Q: What surface of the target, an O-methyltransferase from Bacteroidota, does the binder cover? Here are the sequences.

Target: MYFSNHDLEEYLKNHTTPVDDVLEELTRKTHLTTYNPRMLSGPIQGKFIEMLCHMIKPQRVLEIGTFTGYSTICMARAIPENAMIDTIEVNDELEDTIVEFFKKANVSQKINLIVGNALEIVDTLSHTYDLVFIDGEKSEYPQYLNAVLHKLNTGGFIIADNVLWNGKVFNPSNNDAQTNAIRQFNRMIQEDEKLENVLLPFRDGMMLIRKIY

Starting minibinder: GKRGKPKRSSKVKLAFAMIRVILRDLVREGDPSSEESKEFIKKLKEYIKKIVDNPENFQSDEARELLKKLLESDDNVSLEELKKLLEVVLEE

A: It covers exposed strands and the neighboring helices and loops. The target offers hydrophobic I114, I121 and L125, with acidic D92 and D96 to one side and R60 and H127 to the other. The binder lays its first helix across this surface, with further contacts from its N-terminal loop and second helix. Every structure here, and every gain, loss or lack of change, is a computed estimate rather than a measurement.

Q: Each round makes swaps in the working design, the best binder so far, and is compared with it. What does K43N do?

A: It is predicted to weaken binding. K43, in the binder's second helix, hydrogen bonds to the backbone of target T124. Asparagine may be too short to reach, and the variant has no reliable pose. K43 stays.

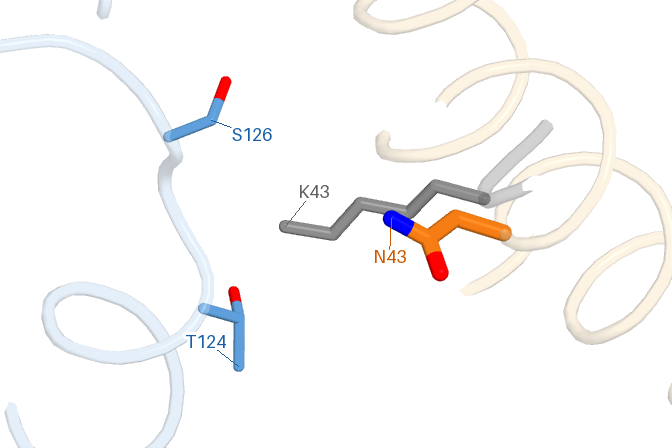
K43N near target T124 and S126, with the old side chain gray, the new one orange and target residues blue. Only one of the repeated predictions is pictured each time, with dashes for its possible hydrogen bonds; the text goes by what most predictions agree on, which may be fewer bonds.

Q: What about K13Y with F40E?

A: The pair is predicted to be harmful and is dropped. Tyrosine cannot form the salt bridge that K13, in the first helix, makes with target D92. Glutamate puts a charge where F40, in the second helix, grazes target S126. With no dependable pose, either could be responsible.

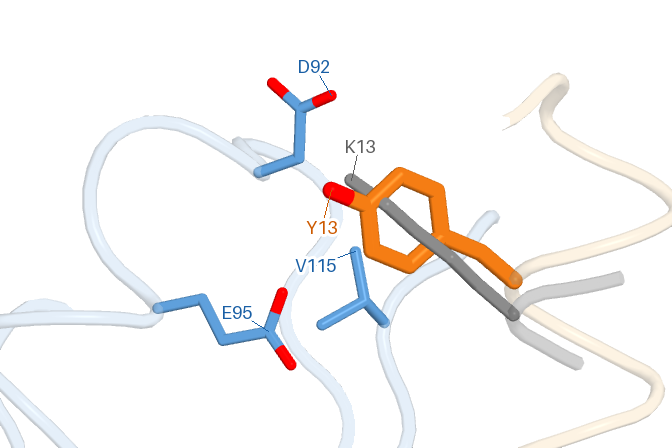
K13Y beside target D92, E95 and V115.

Q: And K13H with A17G?

A: The modelled interface improves greatly. H13 trades the salt bridge for a hydrogen bond to target D92 and packs against D92 and V115. Along the same helix, A17 rests on target I114, whereas G17 only brushes L113 and I114. Binder M18 also gains contact with target T124. Losing the methyl group may let the helix settle closer, though neither swap is tested alone. Both enter the working design.

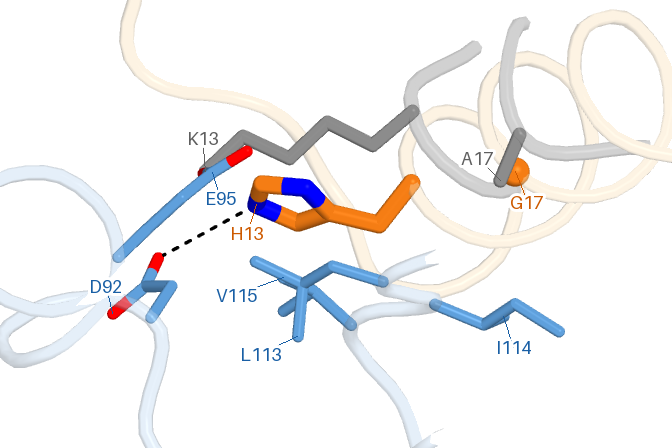
K13H and A17G with target D92, E95, L113, I114 and V115.

Q: How do H13N and R28F fare?

A: They are predicted to destabilize the complex severely, and both are discarded. Asparagine can hydrogen bond but lacks the ring that H13 lays against the target. R28, further along the first helix, bonds to the backbone of target N82 and packs on M84, and phenylalanine cannot donate that bond. The pose is uncertain, so these are only candidate explanations.

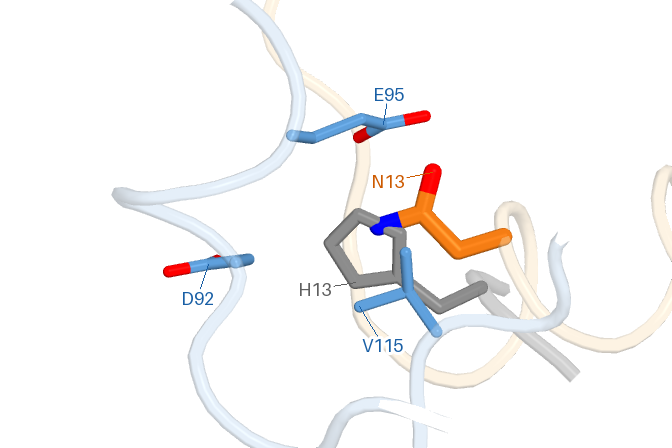
H13N near target D92, E95 and V115.

Q: What happens with M18K and V21I?

A: Binding is predicted to weaken sharply, so neither is kept. In the first helix, M18 packs on target T124 and L125, and V21 on target N112 and I114. Lysine brings charge to a largely nonpolar contact, while isoleucine adds bulk. Either might disturb the fit, and no trustworthy pose emerges.

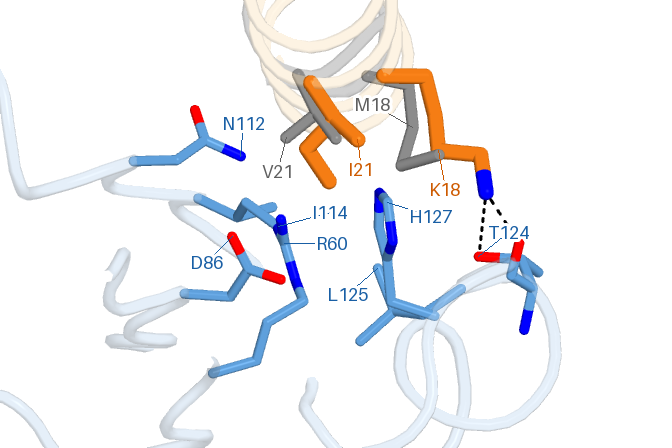
V21I and M18K amid target residues including N112, I114, T124 and L125.

Q: What about R8H with V21D?

A: This combination is predicted to be very harmful and is set aside. R8, in the binder's loop, only skims target D92. Aspartate at 21 would press a charge against target I114, which seems the likelier problem, but the swaps come together and the binder has no clear placement.

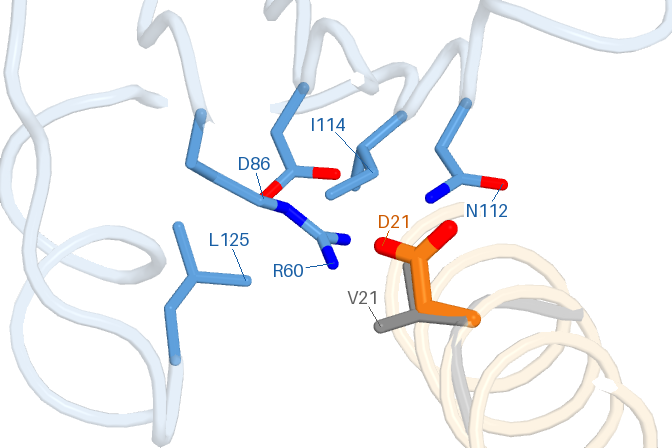
V21D, with the variant laid onto the earlier design's pose, near target R60, N112 and I114.

Q: What does K43L do?

A: The modelled interface deteriorates. Leucine's side chain cannot hydrogen bond to the backbone of target T124. The binder adopts a different pose, with L43 against target H31, which suggests that lysine helps hold the original arrangement. The working design keeps K43.

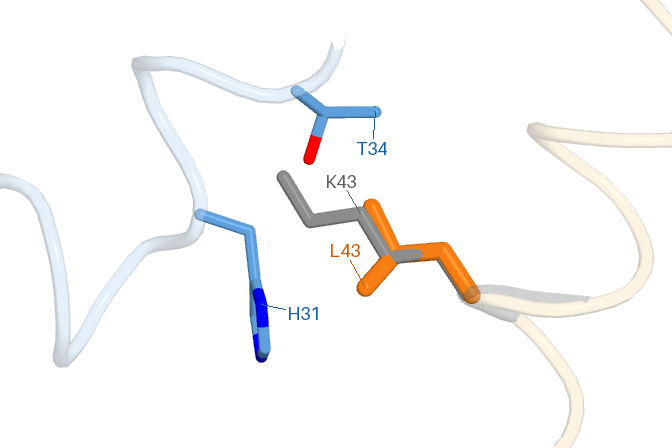
K43L near target H31 and T34, with the old binder laid onto the new pose.

Q: And K43Y?

A: It is predicted to destabilize the complex substantially and is rejected. Y43 finds no consistent partner, and binder M18 loses its contact with target T124 too. A rigid ring apparently cannot present its hydroxyl where flexible lysine places its amine.

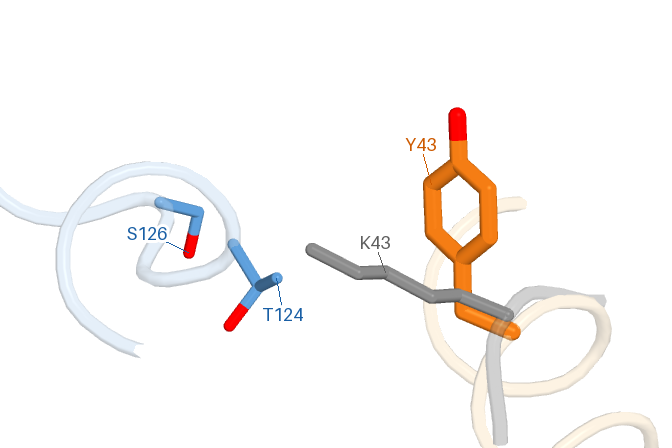
K43Y beside target T124 and S126.

Q: How about L14F with R28H?

A: Together they are predicted to weaken binding greatly, and neither is carried forward. L14, in the first helix, packs on target I121, where phenylalanine may be too bulky. Histidine at 28 may fall short of the backbone of target N82. Without a settled pose, the cause stays open.

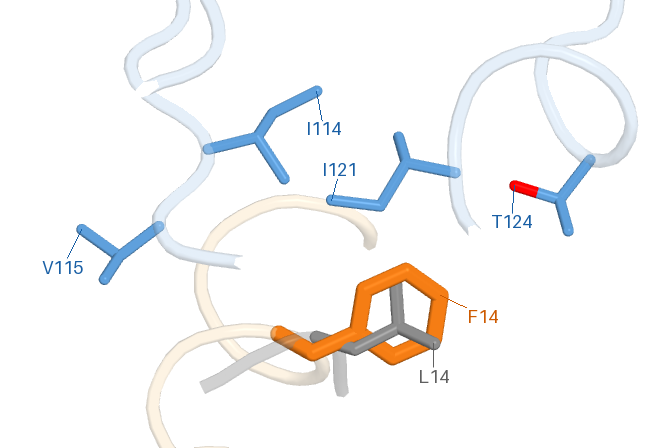
L14F among target I114, V115, I121 and T124.

Q: What comes of K5R with F40L?

A: The pair is predicted to strengthen binding. In the working design, loop residue K5 forms a salt bridge with target E95. R5 bridges to both E95 and D96 and packs on E95, as suits a broad, positively charged group beside adjacent acids. L40 gives up phenylalanine's faint touch on target S126. Both swaps are kept, though this round cannot divide the credit.

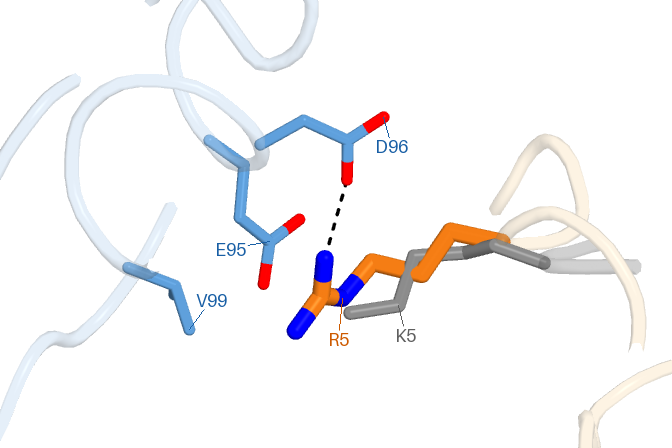
K5R with target E95, D96 and V99.

Q: What does L14I do?

A: It is predicted to be helpful and joins the working design. L14 packs on target I121, while I14 contacts both E120 and I121. The two side chains are the same size, so branching nearer the backbone probably fits this patch better.

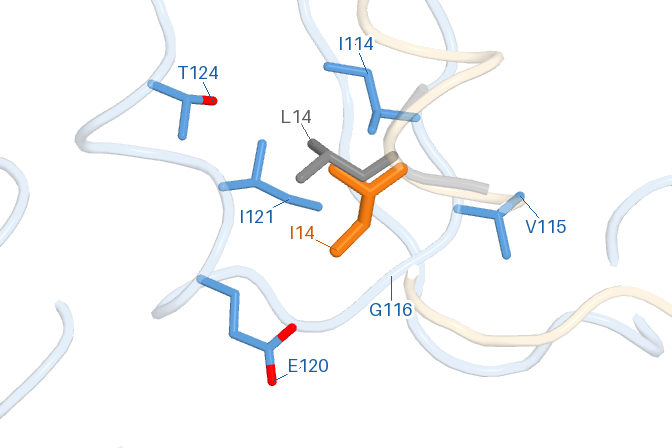
L14I among target residues including I114, E120 and I121.

Q: What about going back with R5K?

A: It is predicted to be harmless, with essentially no change. K5 loses the packing on target E95 but forms salt bridges with both E95 and D96. Either positive side chain seems to serve, which cautions against crediting arginine for the earlier gain. R5 remains.

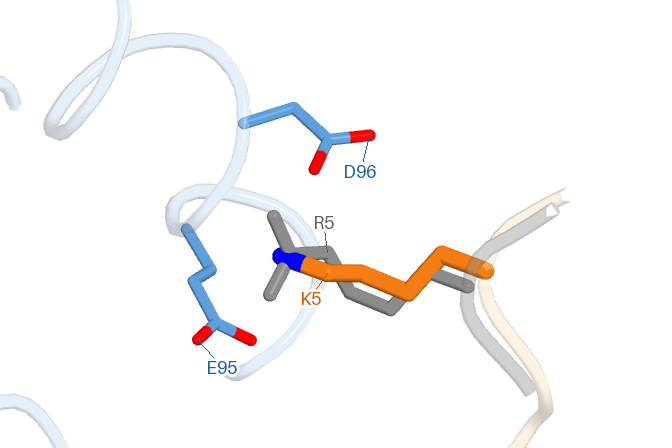
R5K beside target E95 and D96.

Q: What happens with D25F?

A: The modelled interface deteriorates badly, and the swap is dropped. D25, in the first helix, forms a salt bridge with target R60 and both hydrogen bonds to and packs on target H127. Phenylalanine can supply neither polar interaction, which may be why no convincing pose is found.

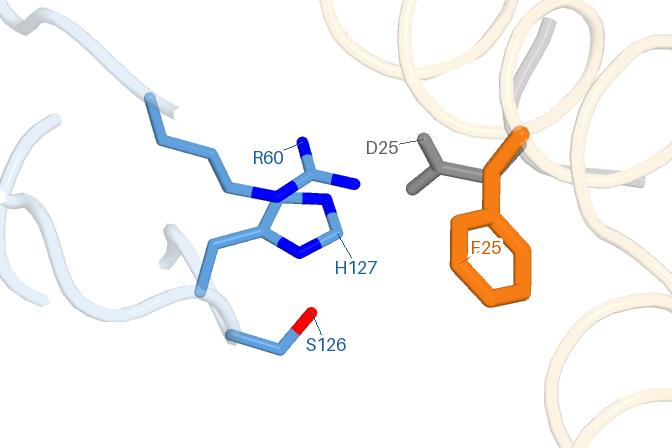
D25F near target R60, S126 and H127.

Q: And D25N?

A: It is predicted to be very harmful too. Asparagine keeps aspartate's size and can hydrogen bond, but has no charge to pair with target R60. The pose again becomes unreliable, suggesting that the negative charge matters. D25 stays.

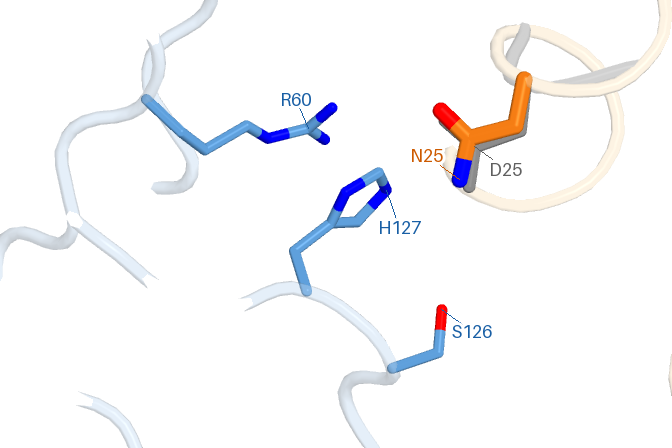
D25N, with the variant laid onto the earlier design's pose, near target R60, S126 and H127.

Q: How do K7R and K43R fare?

A: Predicted binding is about the same, so the working design is unchanged. In the binder's loop, R7 loses the salt bridge that K7 makes with target D92. R43 preserves the bond to the backbone of target T124, and binder R24 gains packing on target Q109. A long, positive hydrogen bond donor appears to suit position 43, although opposing effects could cancel here.

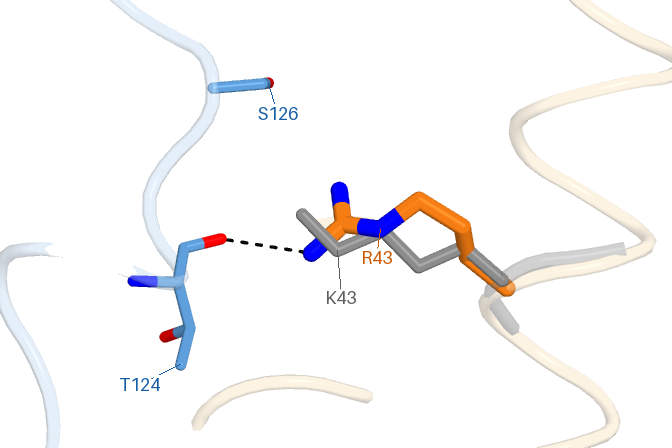
K43R beside target T124 and S126.

Q: What about I14M with D25T?

A: They are predicted to destabilize the complex greatly and are not kept. Methionine replaces the branched side chain resting on target E120 and I121, and threonine removes the charge facing target R60. No firm pose results. The other swaps at 25 suggest threonine could account for this, leaving methionine's effect unknown.

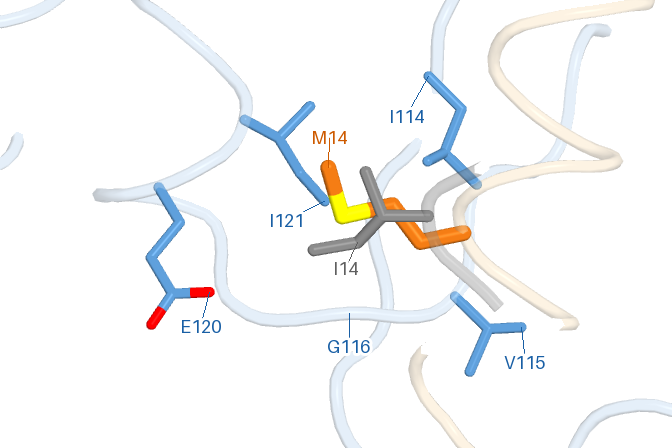
I14M among target residues including V115, E120 and I121.

Q: And H13K with D25E?

A: Binding is predicted to weaken markedly, and both are discarded. K13 still packs on target D92 and V115, and replaces histidine's hydrogen bond with salt bridges to D92 and E95. E25 packs on target H127 but loses both the hydrogen bond to it and the salt bridge to R60.

Elsewhere, binder R20 gains a bond to the backbone of target L113, and binder R24 packs on target Q109. Binder R28, however, leaves target M84 and lies near the like charge of R60. Glutamate's extra length may upset this polar cluster, though the reversal at 13 could also contribute.

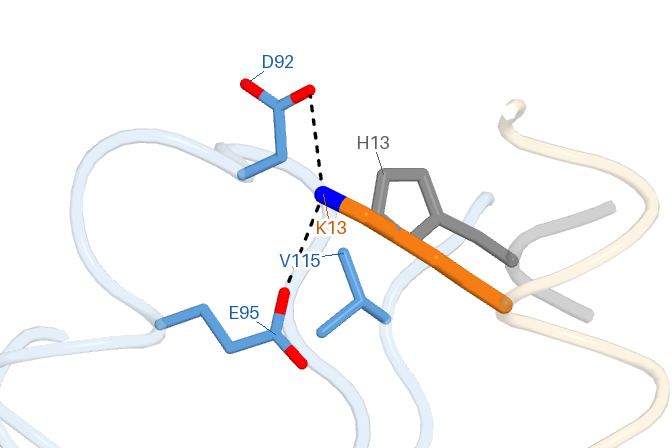
H13K with target D92, E95 and V115.

Q: Which design is best overall?

A: The one carrying K5R, K13H, L14I, A17G and F40L. It is predicted to bind much more strongly than the start, and its interface is modelled with confidence.

Final minibinder: GKRGRPKRSSKVHIAFGMIRVILRDLVREGDPSSEESKELIKKLKEYIKKIVDNPENFQSDEARELLKKLLESDDNVSLEELKKLLEVVLEE

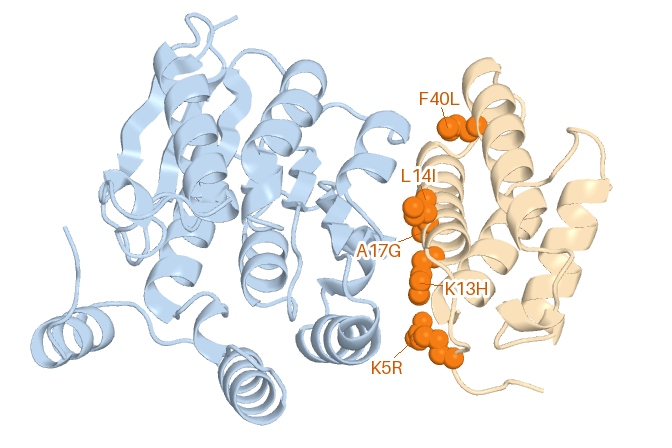
The whole final complex, with the target pale blue, the binder pale orange and the side chains that differ from the start as orange spheres.

Q: What does this target want from a binder?

A: The predictions favor a helix with a closely fitted nonpolar center and polar anchors on either side. Binder I14, M18 and V21 cover the target's I121, L125 and I114. Isoleucine is preferred over leucine at 14, and H13 with G17 is favored as a pair.

Aspartate at binder position 25 is the clearest preference, facing target R60 and H127. Nearby, binder R24 and R28 pack on target M84 and hydrogen bond to the target's backbone, although R24 is never varied and R28 never alone. Binder position 43 suits lysine, and probably arginine, for reaching the backbone of target T124. Position 5 takes either positive residue opposite target E95 and D96.

The predictions argue against neutralizing position 25 or placing asparagine, leucine or tyrosine at 43. Less certainly, since the evidence comes from paired swaps, they also discourage a longer acid at 25 and charge or extra bulk in the nonpolar center.